# Side-chain changes in a nanobody modelled against an archaeal cysteine-rich domain

The target is a cysteine-rich domain-containing protein from Candidatus Bathyarchaeota archaeon.

Target sequence: MLAEDVGFEKIKDAVKKPLSSLRVAQHTGCHLVRPKKLIEKDDPENPTLLKELIKLTGAKPLDYMDEAECCGNPIIGVNESIPFQMAKEKLEHIRAVGAQALITVCPFCHMMYDLNQPRIERAFNEKFNIPVLHYPQLLGLAMGFTPEELLLNELRVKPADLLNEIQRGRE

Starting nanobody, numbered sequentially along the chain: QVQLQESGGGLVQAGGSLRLSCAASGNTSSIHAIGWYRQAPGKEREFVAAINREGRTDYADSVKGRFTISRDNAKNTVYLQMNSLKPEDTAVYYCASNNLSYWGQGTQVTVSS

This is the structural model for those sequences.
């Protein structure tokens, strides 16, 4: 009990630059690809742990339709059309709630939504331009690390407007 | 592109009310939600309230129950009704698109004790 609460307290204490203007969507992953630690500690039908971790950064996690739906990445090697359709629908739901970024914990889900976002946009003639961050990158921004230290320049979908807003608060 | 213009700010005594307007013009078809943000002197900018095209609203905990966001699609205008104002609501209020690409210039709200 106390050891897990101490982990949240350490995260809370490390946040020096709360992201109070940010509203983000979250994707914990489906039951097939969720990190083992989240599976053991979270309700698989109503996962809340990532939302609590996001709140520790000062950002507001947003609920959106079909949040628990799988990213489709486990079957992408067999057929891209089904995973791309699933990802398109997820991105549409994230866009509809006005999220400024999508936060992921699973590296496969991150690859689907970031690396493949331009491909999904071309396949469906859509524009999403939704930055997709790993949770540690979001936390690092709230701790005051620079975008370069967090390797945000390596993301396929560049979070320029998000970073401009965050940087304005530090000047 | 899109232009956002706030209006309706001013000086009001604690307990009073103000209504802010955010008028959008230009190619607004790409905007899926509009939000209000505020920044007090010496503090970081914070989220206040947002409304999407379908009328779904969202509020910061600090203003829930006192502030109401609404929209008039015919006028491309979003409103923030601020009731029961407190001195800590004093700030410059900005409206912005959901992707943070388009911001208004800001309108000052000052709540005197």

All structures and binding outcomes here are predicted from models of the complex, and none is measured.

## S101K

Once S101K is in the sequence, predicted affinity is far higher. In the binder's CDR3, Ser101 hydrogen-bonds to target Asp161, whereas lysine packs against it. Binder Arg45 also stops packing against target Arg168. A positive side chain plausibly suits the acidic aspartate, although no salt bridge appears. This mutant becomes the baseline.

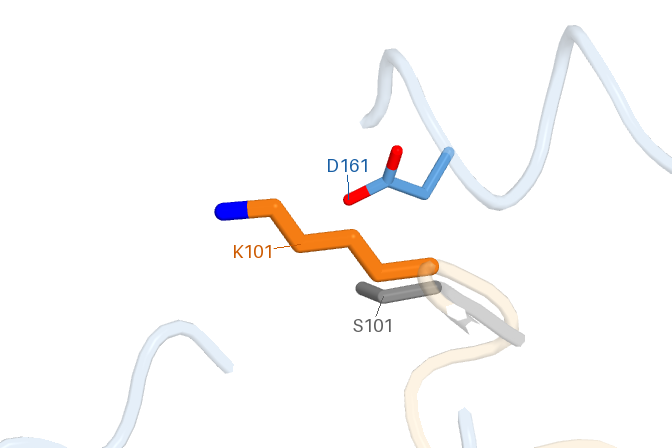
S101K beside target Asp161, with the old side chain gray, the new one orange and target residues blue. These views use one predicted model apiece and draw its polar contacts as dashes; a bond that most other predictions lack is treated as absent in the text.

## A50Q

The A50Q mutant looks like a large step backward in predicted binding. Binder Ala50, in CDR2, only grazes target Arg23, and glutamine leaves the complex without a reliable pose. There may be too little room for the longer side chain. Alanine stays.

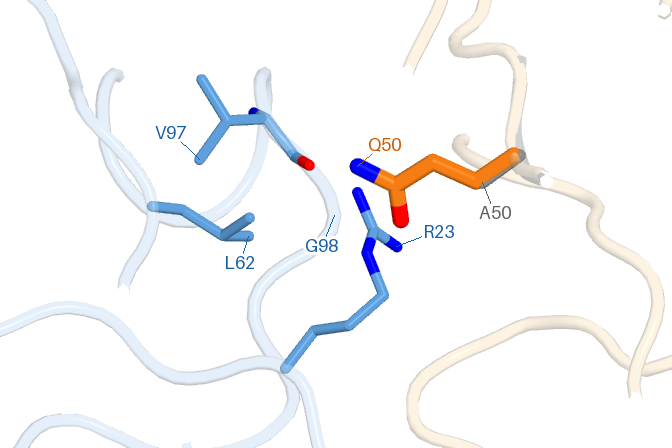
A50Q laid onto the baseline pose, with target Arg23, Leu62, Val97 and Gly98.

## N52Y

With N52Y, the binder is predicted to be much weaker than the baseline. Its CDR2 residue Asn52 hydrogen-bonds to the backbone of target Ala96. Tyrosine, in a different pose, lies against target Asp63 and Tyr64 and bonds to the Met65 backbone. The ring probably cannot fit where the compact amide does, so asparagine is kept.

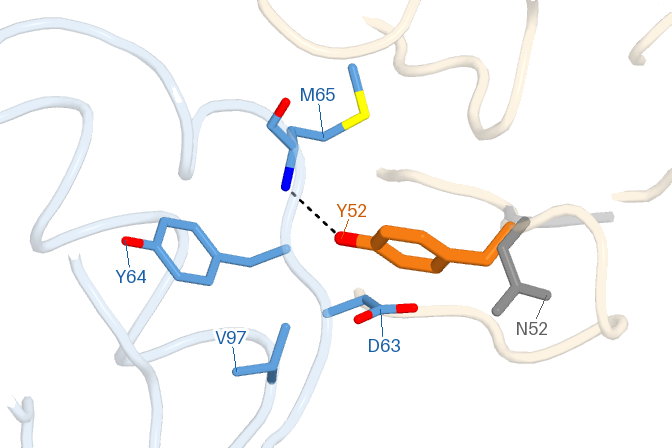
N52Y with the old binder laid onto the new pose, showing target Asp63, Tyr64, Met65 and Val97.

## N98T

The expectation is that N98T greatly weakens binding. Binder Asn98, in CDR3, rests against target Gly98, but with threonine no dependable pose emerges. Glycine exposes the target's backbone, which may suit an amide better than a short, branched alcohol. The baseline stands.

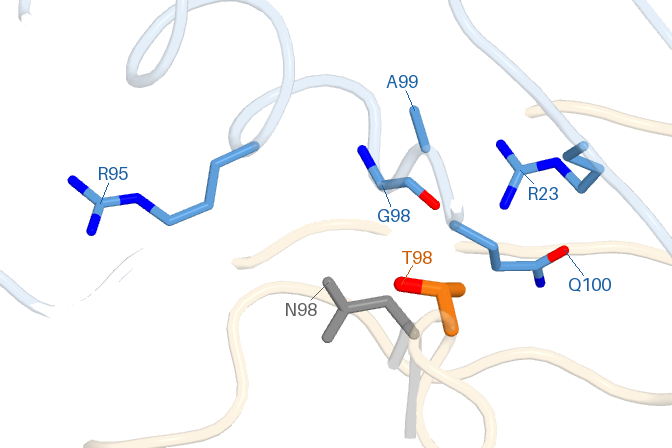
N98T laid onto the baseline pose, with target Arg23, Arg95, Gly98, Ala99 and Gln100.

## N99P

N99P behaves in the model as a severely compromised binder. Its CDR3 residue Asn99 makes only marginal contact with target Asp161, yet proline leaves the placement uncertain. So slight a contact hardly explains the loss, and proline's constrained backbone may instead distort the loop. The change is dropped.

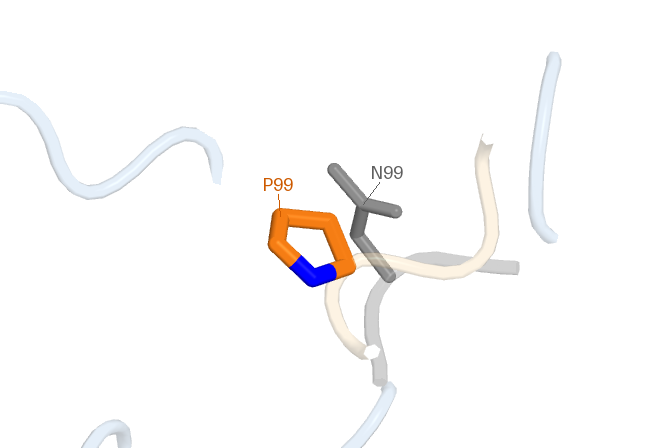
N99P, with no target residue close enough to be drawn.

## N98Q

As long as N98Q is included, the binder is predicted to track the baseline closely. Glutamine packs against target Gly98 just as asparagine does. It retains the amide, and its extra methylene appears to be tolerated without benefit. Asn98 remains in the binder.

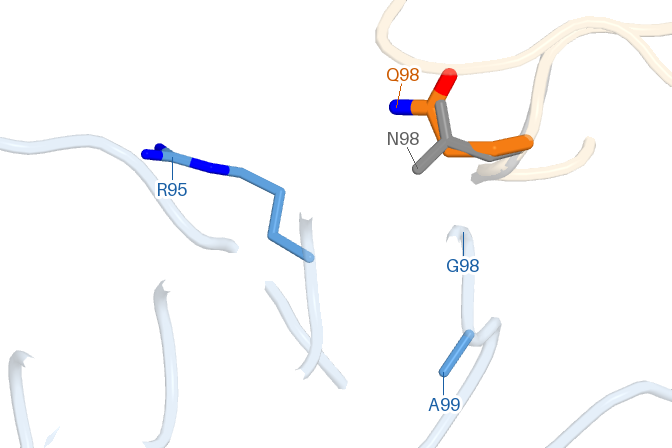
N98Q beside target Arg95, Gly98 and Ala99.

## N98V

Once N98V is present, predicted affinity falls sharply. The packing of binder Asn98 against target Gly98 gives way to a complex with no trustworthy pose. Valine resembles threonine in shape and likewise lacks the amide, so either feature could be responsible. It is not adopted.

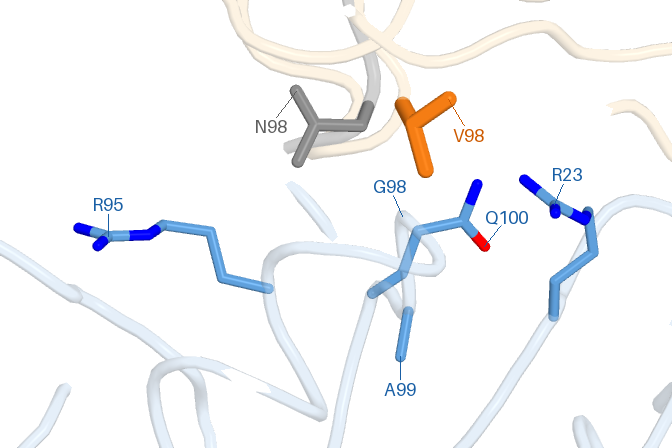
N98V laid onto the baseline pose, with target Arg23, Arg95, Gly98, Ala99 and Gln100.

## L100Y

The L100Y mutant looks like a major setback for modelled binding. Binder Leu100, in CDR3, lies against target Gln100 and the helical Glu165. With tyrosine, the model cannot place the binder with confidence, perhaps because a long, flat ring fits poorly in leucine's space. Leucine stays.

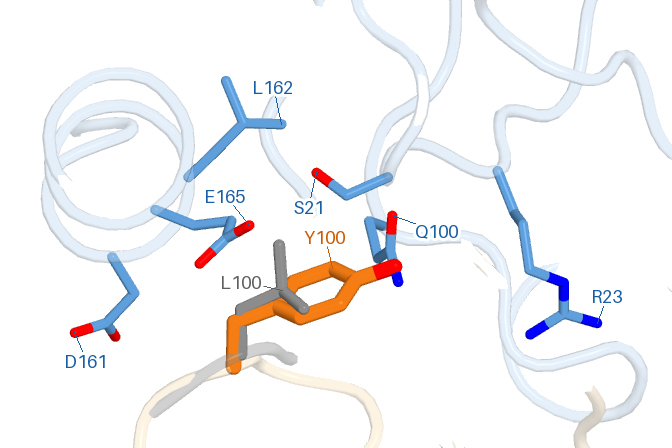
L100Y laid onto the baseline pose, with target Ser21, Arg23, Gln100, Asp161, Leu162 and Glu165.

## L100M

With L100M, the binder is predicted to be weaker than the baseline. Methionine keeps leucine's contacts with target Gln100 and Glu165 and also reaches Ser21, while binder Arg45 gains packing against Glu165. These additions do not explain the decline. Leucine's compact, branched shape may simply fit better, and it is retained.

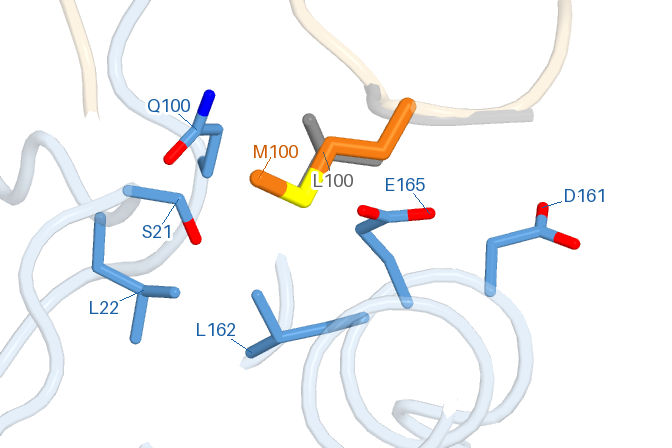
L100M among target Ser21, Leu22, Gln100, Asp161, Leu162 and Glu165.

## H32Y

The expectation is that H32Y strengthens binding. Both histidine and tyrosine at this CDR1 position pack against Arg95, in a target helix. The partner is unchanged, but a larger aromatic face may better complement arginine's flat, positive guanidinium group. The mutant, carrying S101K/H32Y, becomes the baseline.

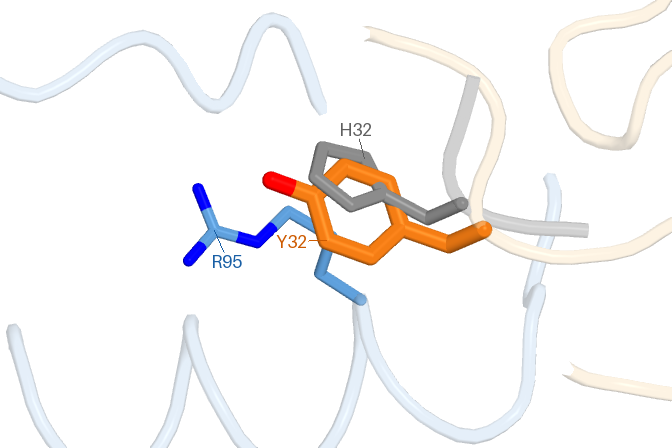
H32Y beside target Arg95.

## Y32M

Y32M behaves in the model as a poorer binder. Methionine still packs against target Arg95, as tyrosine does, but offers a flexible chain in place of a ring. The loss suggests that the kind of surface presented to the arginine matters. Tyrosine is kept.

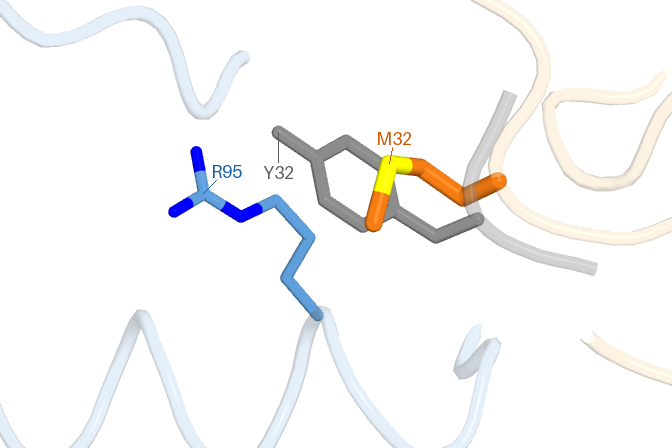
Y32M beside target Arg95.

## N98H

As long as N98H is included, the binder is expected to underperform the baseline. The pose changes, and packing against target Gly98 is replaced by a hydrogen bond from the backbone of binder His98 to target His93. Imidazole, though polar, seems an inadequate substitute for the amide. The baseline stands.

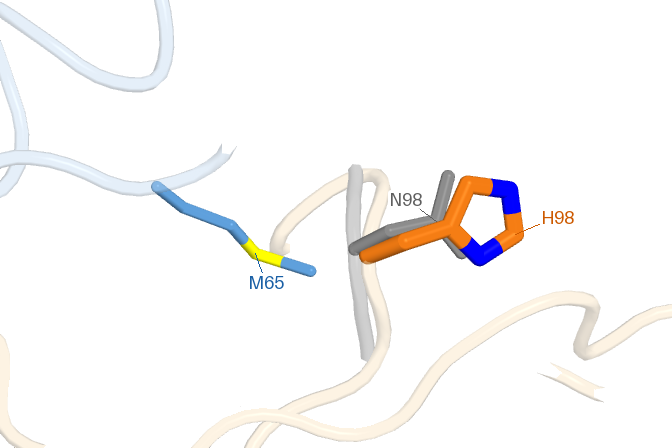
N98H with the old binder laid onto the new pose, showing target Met65.

## N98S

Once N98S is in place, predicted affinity is lower. Here too the binder docks differently, exchanging its contact with target Gly98 for a bond from its own backbone to target His93. Serine is small and unbranched, so bulk or branching alone seems unable to explain this position's preferences. The missing amide is the common factor, and asparagine stays.

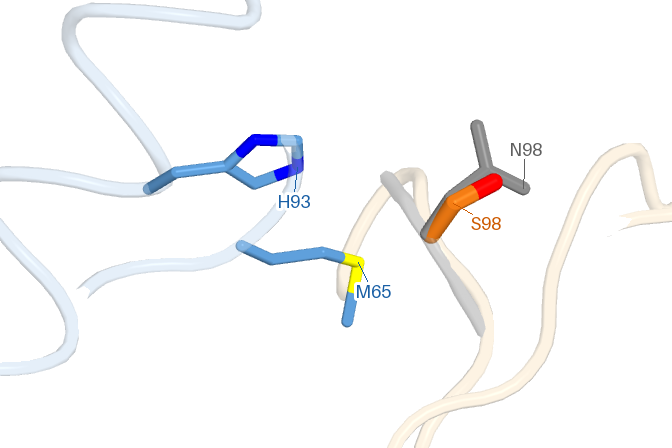
N98S with the old binder laid onto the new pose, showing target Met65 and His93.

## Y32F

The Y32F mutant looks like an even exchange in predicted binding. Phenylalanine preserves the packing against target Arg95, and binder Arg56 picks up contact with target Val97. Tyrosine's hydroxyl therefore appears dispensable, pointing to the ring as the useful feature. With no clear gain, the baseline keeps tyrosine.

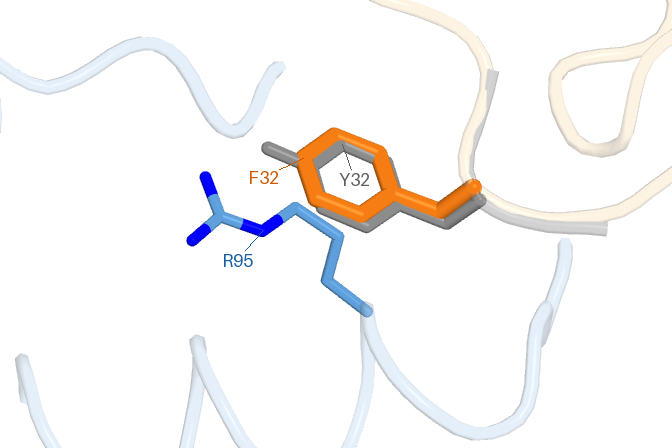
Y32F beside target Arg95.

## Y32I

With Y32I, the binder is predicted to be far weaker than the baseline. Isoleucine scarcely reaches target Arg95, against which tyrosine packs. The pose shifts, and packing is lost between binder Arg45 and target Gly169 and between binder Asp58 and target Lys60. A short, branched side chain apparently cannot stand in for the ring, and the change is discarded.

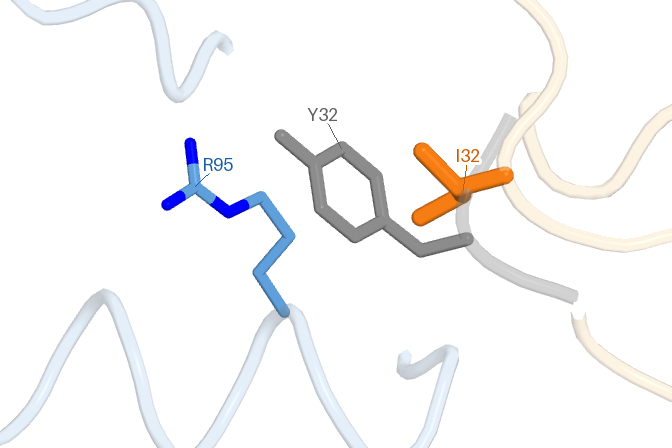
Y32I beside target Arg95.

## N99H

The expectation is that N99H weakens binding. Where binder Asn99 brushes target Asp161, histidine hydrogen-bonds to target Glu89 in a different pose. Together with the proline mutant, this suggests that asparagine supports the shape of CDR3 despite its slight contact with the target. It is retained.

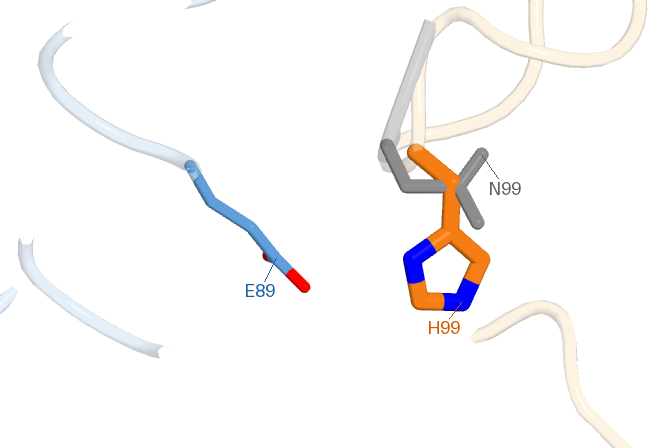
N99H with the old binder laid onto the new pose, showing target Glu89.

## The resulting design

The best design overall is S101K/H32Y, which has a confidently modelled interface and is predicted to bind far better than the starting nanobody.

Final sequence: QVQLQESGGGLVQAGGSLRLSCAASGNTSSIYAIGWYRQAPGKEREFVAAINREGRTDYADSVKGRFTISRDNAKNTVYLQMNSLKPEDTAVYYCASNNLKYWGQGTQVTVSS

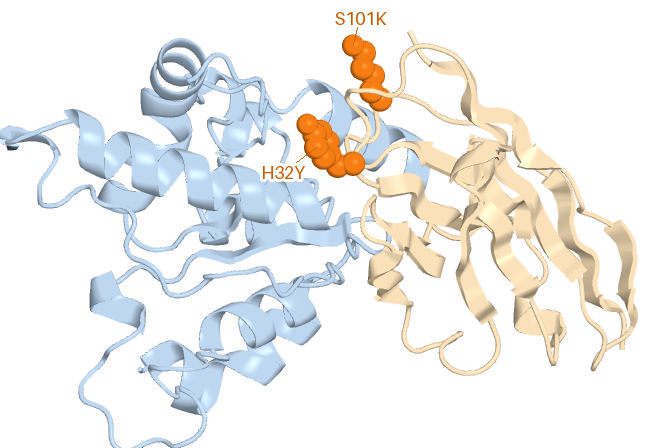
The final complex, with the target pale blue, the binder pale orange and the side chains changed by S101K/H32Y as orange spheres.

## What the target wants from a binder

Much of the modelled interface rests on binder residues that are never varied, so their preferences remain untested. In the framework, Tyr37 hydrogen-bonds to target Gln100, Glu44 and the Phe47 backbone to Ser20, and Gln39 and the Arg45 backbone to Gly169. Binder Arg45 also forms a salt bridge with target Glu165, against which binder Trp103 packs. In CDR2, Asp58 forms salt bridges with target Arg23 and Lys60, while Arg56 bonds to the target's Asp63 backbone.

Among the binder positions explored, the predictions favor lysine at 101 beside target Asp161, and tyrosine or phenylalanine at 32 against target Arg95. They favor an amide, asparagine or glutamine, at 98 against target Gly98, and leucine at 100 against target Gln100 and Glu165. They also support keeping the small Ala50, the Asn52 that bonds to the target's Ala96 backbone, and Asn99.

The predictions disfavor methionine or isoleucine at binder position 32, the bulkier residues tried at 50 and 52, loss of the amide at 98, proline or histidine at 99, and tyrosine or methionine at 100. Fresh contacts alone offer little assurance, since every mutant that settles into a different pose makes them and is still predicted to bind less well.